Reading the interface between a minibinder and a c-type cytochrome

The target is a c-type cytochrome from Chengkuizengella, or possibly one domain of it: MSKMKKVFIIISLITIFTTACGDNNNVSEENQTSTAVDKNSPAYEIYQQNGCISCHGTDLEGKMGSLTNLQDVGARLNEDEIKNTLLNGKTGTVMPAYGESLSEEDIDTLTSWLSENQ

The starting binder has 74 residues and three helices: SMLRRMFRELYRIMLRIARRFGMSERFMRALRYLYREMRKRIEREDNPERIRELLRDFVDIFLFMMRFYGRNNN

Predicted starting complex, target first:
């Protein structure tokens, strides 16, 4: 029992080492990028609630390089390829298979949404 | 550099945690993949602040993997 607490303490010490970001009030409210993401959509909610942000980022930018970038995934993969990746994952990578954890409807919603990213 | 050594030590800790929780061989292969991809990015990065961000991402991705693979298959 104390061994697991030591593991959590070690991980917590790493996260505490992050410096607090200061508040930036110089936000440009009129900036719209060509890759702006609608964070109020049903597809984005599924994306957020299932932990996709951990690897693909809040703005679909990718945290592990270009292979995790989803901002133009529809230009690289067709709908069938996107759906297959969601269902089965990518063997030997960190992309898990969601076929058993997401409904078919949710997978279709994500697939349609991701395919629009050109 | 110290941050690159910390990256390697983090990986060793992750392996120890994964073995303690009895994670599958599939998980261990995915963890090795994560390490190799993050290593490529960290090795090309000269800015210490960017390396710290990559280390946070490395930990966050590992924790996601532990939750995703451990919760539903235990």
């Amino acid at each position: 029992m104390s061994k697991m607490k030591k593991v959590f303490i070690i991980i917590s010490l790493i996260t505490i080492f992050t410096t607090a970001c200061g508040d930036n009030n110089n936000v440009s409210e009129e900036n719209q990028t060509s890759t702006a993401v609608d964070k109020n959509s049903p597809a984005y909610e599924i994306y957020q609630q299932n932990g996709c942000i951990s690897c693909h980022g809040t703005d679909l930018e990718g945290k592990m390089g270009s292979l995790t970038n989803l901002q133009d995934v529809g230009a690289r993969l067709n709908e069938d390829e996107i759906k297959n990746t969601l269902l089965n994952g990518k063997t030997g990578t960190v992309m898990p298979a969601y076929g058993e954890s997401l409904s078919e409807e949710d997978i279709d919603t994500l697939t349609s949404w991701l395919s629009e990213n050109q | 550099s110290m941050l690159r050594r910390m990256f390697r030590e983090l990986y060793r800790i992750m392996l120890r945690i994964a073995r303690r929780f009895g994670m599958s061989e599939r998980f261990m292969r995915a963890l090795r993949y994560l390490y190799r991809e993050m290593r490529k990015r960290i090795e090309r990065e000269d800015n210490p602040e960017r390396i710290r961000e990559l280390l946070r991402d490395f930990v966050d991705i590992f924790l996601f993997m532990m939750r995703f693979y451990g919760r539903n298959n235990n």

Binder helix 1 lies against the target's N-terminal helix, around M4, V7 and I11. Helices 2 and 3 meet the target's K63–G65 loop and its T93–Y98 stretch, and helix 3 also reaches the target's G51, S54 and C55. Every structure and every effect on binding described here is computed, and none is measured. Each trial makes substitutions in the baseline, the best binder so far.

Could F21E/E49R/L63M tighten the predicted hold on the target? Binder F21 rests on target M4, while the other two make no lasting contact. No, the modelled hold stays similar, and the baseline stands. The new E21 lies against target V7 and M63 reaches target I11, perhaps making up for the lost ring.

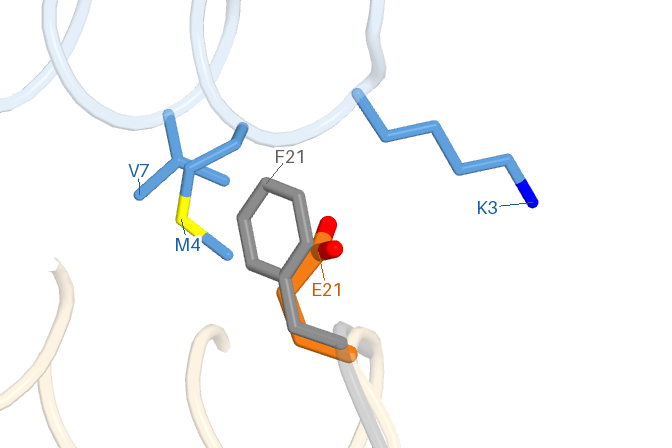
F21E near target K3, M4 and V7, with the old binder laid onto the new pose, the old side chain gray, the new one orange and target residues blue. In every panel, a dashed line is a polar contact in that particular model; only those that persist from model to model count as bonds in the text.

In what direction, if any, would R26E/L34R/F64M move predicted binding? Binder R26 grazes target N88 and A97, L34 lies on target M64, and F64 covers target G51, S54 and P96. Sharply downward, and the set is dropped. No reliable pose emerges. A charge pushed against methionine and the loss of a broad ring are both plausible causes.

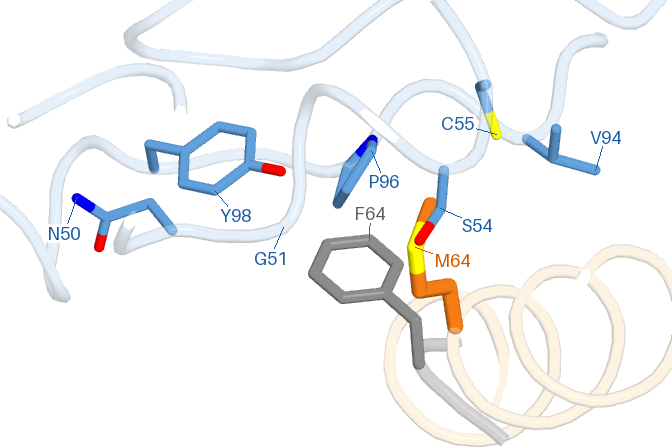
F64M with target G51, S54 and P96.

Does A30S/R56H/F68L strengthen the modelled hold? Binder A30 brushes target T93 and V94, R56 has no regular partner, and F68 sits against target P96 and Y98. No, predicted binding gets much weaker, so the baseline stays. The binder cannot be placed with confidence. Aromatic rings stack well on proline and tyrosine, making F68L a suspect, though it is not tested alone.

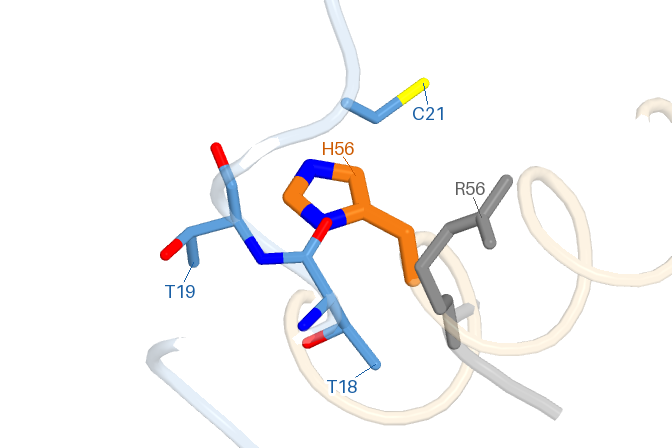
R56H with target T18, T19 and C21.

Does I61L/Y69R hurt predicted binding? Binder I61 nestles against target C55 and M64, and Y69 skims target V94, M95 and P96. Yes, it hurts badly, leaves no dependable pose and is discarded. Leucine branches differently from isoleucine and may fit poorly, or arginine may be unwelcome beside that nonpolar stretch.

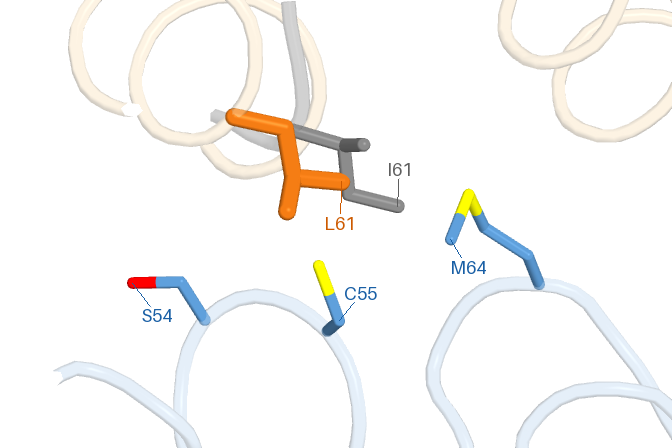
I61L with target S54, C55 and M64.

Could F21E/R41L/E49R give a tighter modelled hold? Binder F21 touches target M4, E49 has no partner, and R41 lies over target M64 and G65 while hydrogen bonding to the K63 backbone. Yes, a far tighter hold is predicted, and this becomes the baseline. The pose shifts: E21 forms a salt bridge with target K6, and binder M6 meets target F17. L41 gives up the hydrogen bond but still covers target M64 and G65, and R49 remains unpaired.

Because F21E and E49R also appear in the first trial, with little net effect, leucine's nonpolar match to methionine is an attractive explanation. That trial includes L63M, however, so R41L is not isolated.

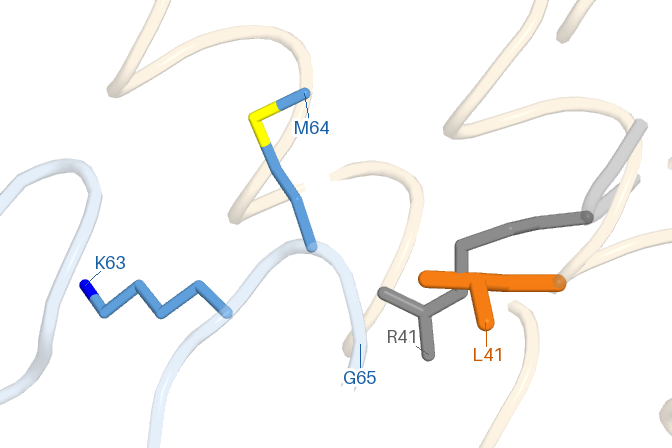
R41L with target K63, M64 and G65.

Which way, if any, would R56F/V59M move computed binding? Binder R56 now grazes target T18, and V59 touches target I14. Neither way; the prediction stays about level, and the baseline is kept. F56 still only brushes target T18, while M59 meets target T15. Binder A30 settles on target V94 and D60 pairs with target K63, yet these additions bring no clear benefit.

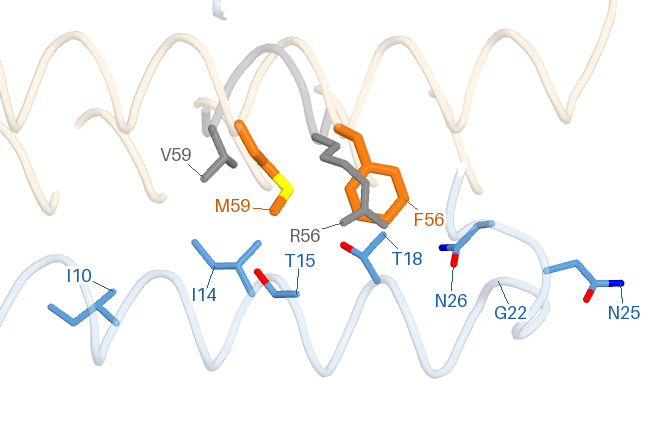
R56F/V59M with target I14, T15 and T18.

Does I17L/R29Y/R56Q strengthen predicted binding? Binder I17 rests on target I10, while R29 and R56 lightly touch target G92 and T18, respectively. No, modelled binding gets weaker, and the substitutions are set aside. Y29 lies more fully against target G92, but L17 and Q56 lose their partners. The missing nonpolar contact between the helices may outweigh what tyrosine adds.

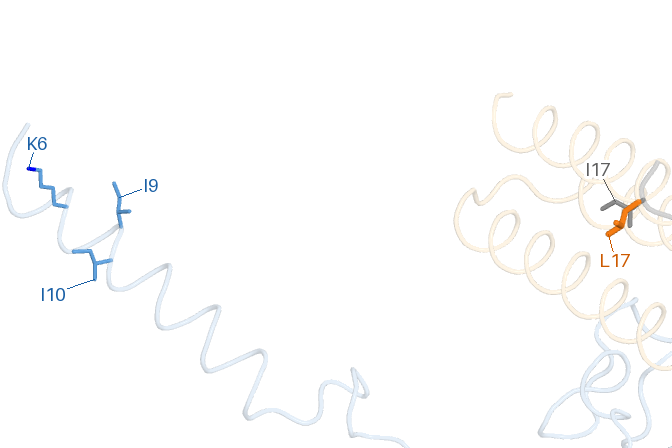
I17L with target K6, I9 and I10.

Does A30V/M66S/R71V hurt computed binding? Binder A30 skims target G92, T93 and V94, while M66 and R71 have no regular partners. Yes, the predicted loss is large, and the baseline stands. V30 fits against target T93 and V94, and the other two stay out of contact. These contacts do not explain the loss; serine and valine, both poorer helix formers than the residues they replace, might unsettle the binder itself.

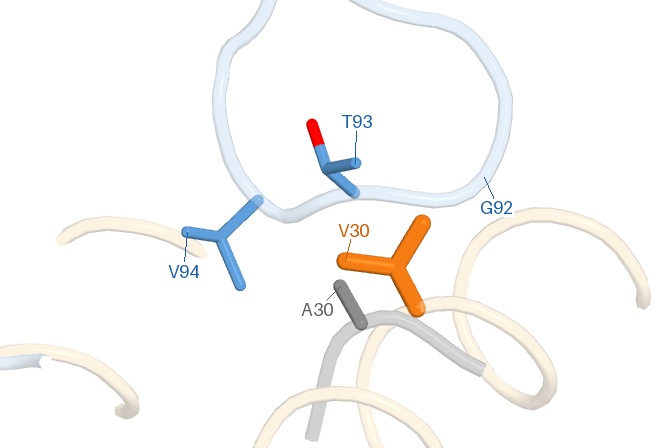
A30V with target G92, T93 and V94.

Could L41F/D57S tighten the modelled hold? Binder L41 covers target M64 and G65, and D57 makes a salt bridge with target K63. No, a much looser hold is predicted, and the pair is dropped. No trustworthy arrangement is found. The ring may crowd the target's loop, or serine may be too short to engage the lysine.

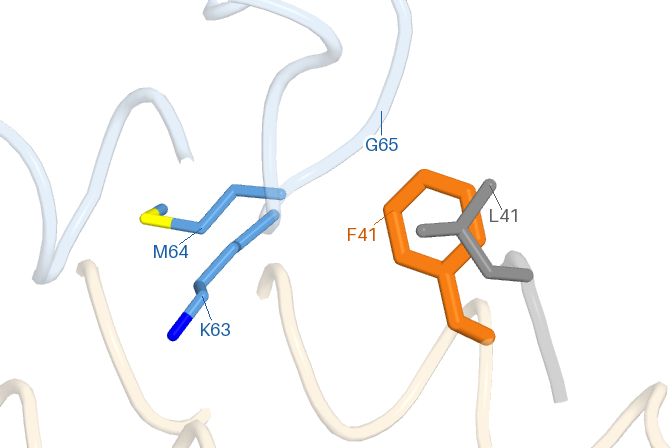
L41F with target K63, M64 and G65.

In what direction would L34V/F64L move predicted binding, if at all? Binder L34 touches target M64, and F64 spans target G51, S54 and P96. Steeply downward, with no convincing pose, so the baseline remains. Both replacements are nonpolar but smaller, suggesting that reach and shape matter here. These positions also change together in the second trial, so their effects cannot be separated.

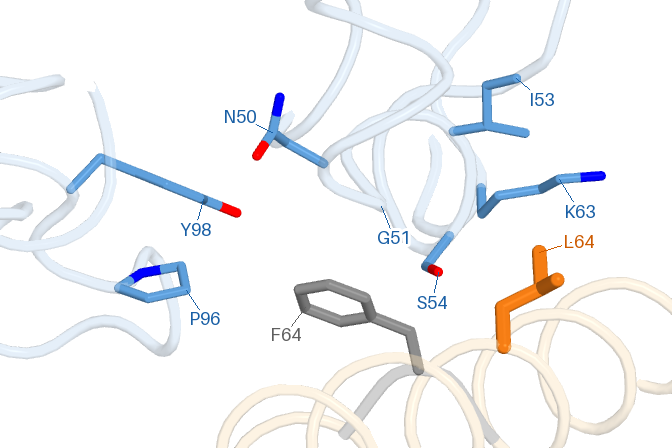
F64L with target G51, S54 and P96.

Does Y33K/E37D/L63I strengthen the computed hold? Binder Y33 lies against target M64 and T93, E37 against target M64, and L63 against target I10. No, predicted binding gets far weaker, and none is kept. The pose becomes uncertain. Trading a ring for a charge and shortening its neighbour could strip cover from the target's methionine.

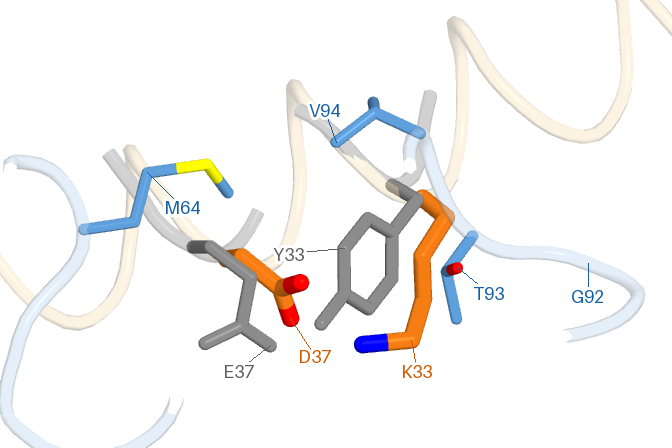
Y33K/E37D with target M64, G92, T93 and V94.

Does L63M/G70L hurt modelled binding? Binder L63 touches target I10, while G70 has no partner. No, it is predicted to help, and both enter the baseline. Neither new residue keeps up a contact with the target, although binder R49 gains a salt bridge with target D23. The benefit may be indirect, with leucine steadying a helix that glycine leaves flexible.

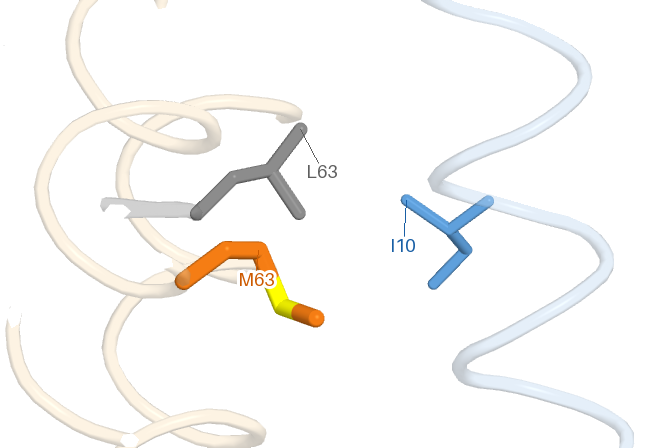
L63M with target I10.

Could R52T/D57W give a tighter predicted hold? Binder R52 leans on target F17, and D57 pairs its charge with target K63. No, the modelled hold is far looser, and the baseline stays. T52 and W57 touch the same partners, but the salt bridge is gone, as is the one between binder R49 and target D23.

Binder Y33 and E37 also leave target M64, though M38 arrives there and R26 hydrogen bonds to the backbone of target N88. Tryptophan's bulk may disturb the fit around the loop.

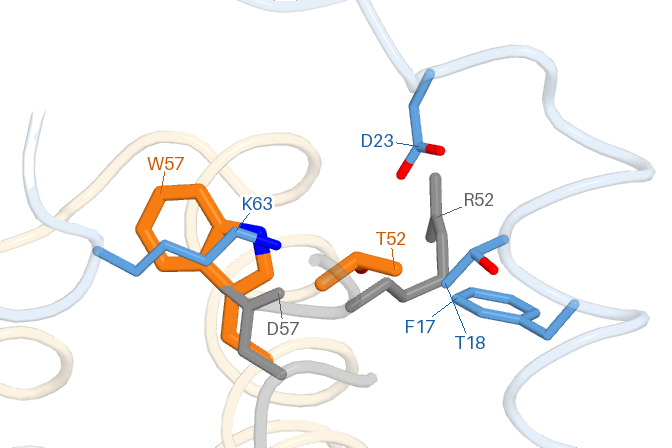
R52T/D57W with target F17, T18, D23 and K63.

Which way, if any, would E43M/D57N move computed binding? Binder E43 has no partner, and D57 holds its salt bridge to target K63. Upward, in the prediction, and the pair joins the baseline. N57 stays against target K63 and hydrogen bonds to its backbone, while binder D60 takes over the salt bridge. Binder M38 joins target M64 as Y33 leaves it, and M43 makes no lasting contact.

So position 57 need not be charged. A compact amide may suit the backbone while a nearby acid serves the lysine, though E43M could also contribute.

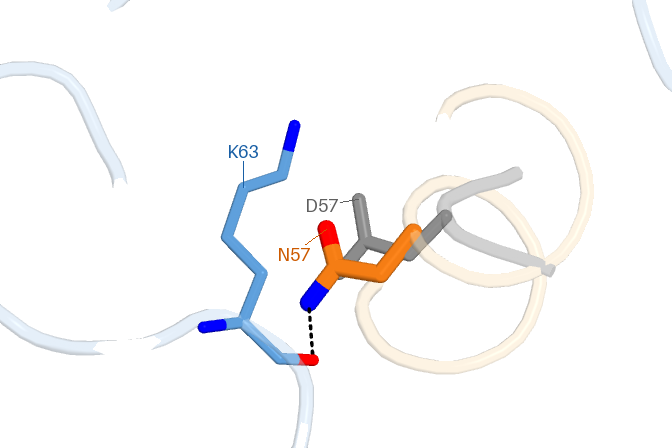
D57N with target K63.

Does L34W/L41N/I61F strengthen predicted binding? All three binder residues touch target M64, with L34 also reaching target V94 and I61 target C55. No, modelled binding gets far weaker, and the set is dropped. The binder finds no reliable placement. Two large rings and a polar amide probably spoil the close nonpolar fit around the methionine.

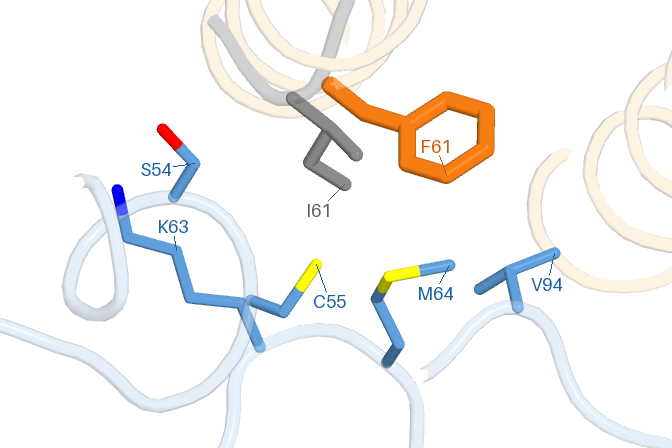
I61F with target S54, C55, M64 and V94.

Does L10T/R56Q hurt computed binding? Binder L10 rests on target I14, and R56 now lies along target T18 and C21. No, predicted binding is essentially unchanged, and the baseline is retained. T10 only brushes target I14, but Q56 hydrogen bonds to target T18. Helix 1 rearranges its contacts, with binder I13 moving from target V7 to I14, which may compensate.

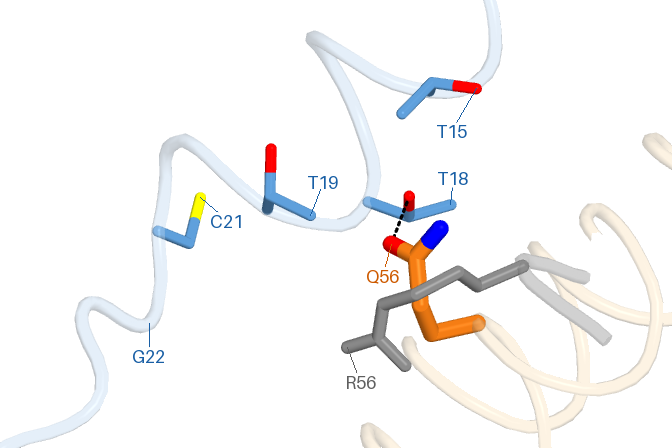
R56Q with target T18, T19 and C21.

Could R29Q/E37A/V59L tighten the predicted hold? Binder R29 grazes target G92, E37 touches target M64 and L67, and V59 skims target I14. No, the modelled hold stays similar, so nothing is adopted. Q29 still grazes target G92, and L59 meets target T15. A37 scarcely reaches target M64, but binder Y33 returns there, perhaps filling in.

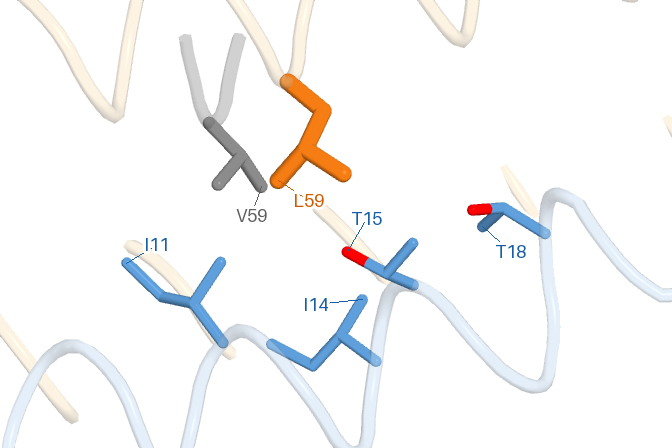
V59L with target I14, T15 and T18.

In what direction, if any, would R44A/R52M/E53R move modelled binding? None of these binder residues has a regular partner in the baseline. No direction; the prediction stays about the same, as does the baseline. M52 settles against target F17 and T18, while the others remain out of contact. This added nonpolar contact seems to count for little.

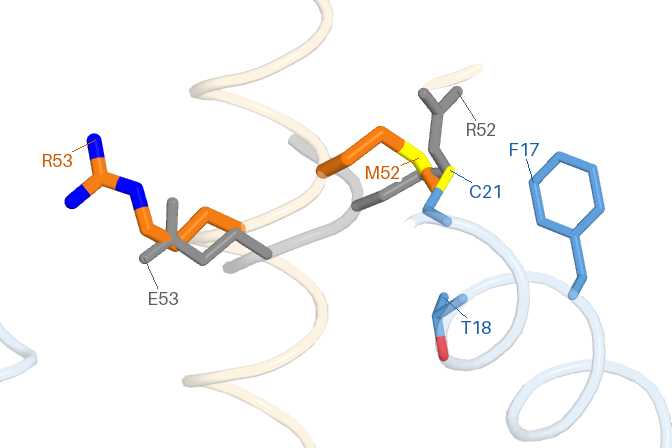
R52M/E53R with target F17, T18 and C21.

Does L10T/R52M strengthen the computed hold? Binder L10 lies on target I14, and R52 has no partner. No, predicted binding stays roughly where it was, and the baseline stands. T10 just brushes target I14, and this time M52 makes no lasting contact. Binder I13 leaves target V7, while I17 and F62 meet target I11 and L55 meets target T18. This helix apparently accepts several comparable arrangements.

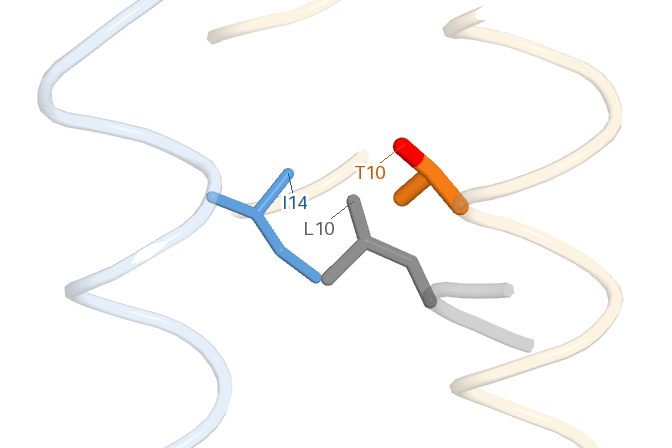
L10T with target I14.

The best design overall carries F21E/R41L/E43M/E49R/D57N/L63M/G70L. It is predicted to bind far better than the start, with a confidently modelled interface: SMLRRMFRELYRIMLRIARREGMSERFMRALRYLYREMRKLIMREDNPRRIRELLRNFVDIFMFMMRFYLRNNN

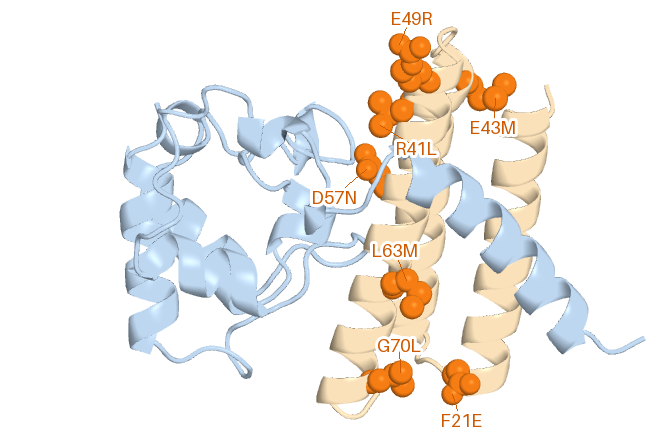
The whole final complex, with the target pale blue, the binder pale orange and side chains that differ from the start as orange spheres.

What does this target want from a binder? The predictions favor a close, mostly nonpolar surround for target M64, supplied by binder L34, M38, L41 and I61, with E37 more dispensable. They favor aromatic rings at binder 64 and 68, flanking target P96, with binder Y33 against target G92 and T93 and binder M65 against target V94. At target K63, they favor an amide at binder 57 for the backbone and an acid at binder 60 for the charge. Binder M6, L10, I13 and I17 provide nonpolar cover for target V7 and I14, although position 10 tolerates threonine and nearby positions 52, 56 and 59 accept some variety.

Since substitutions come in groups, the warnings are inferences. The predictions argue against shrinking the rings at binder 64 and 68, putting charge or extra bulk at 34 or 41, reshaping I61, or placing tryptophan or serine at 57. Extra contacts alone do not ensure better predicted binding, and even a swap between similar nonpolar side chains deserves caution around target M64 and P96.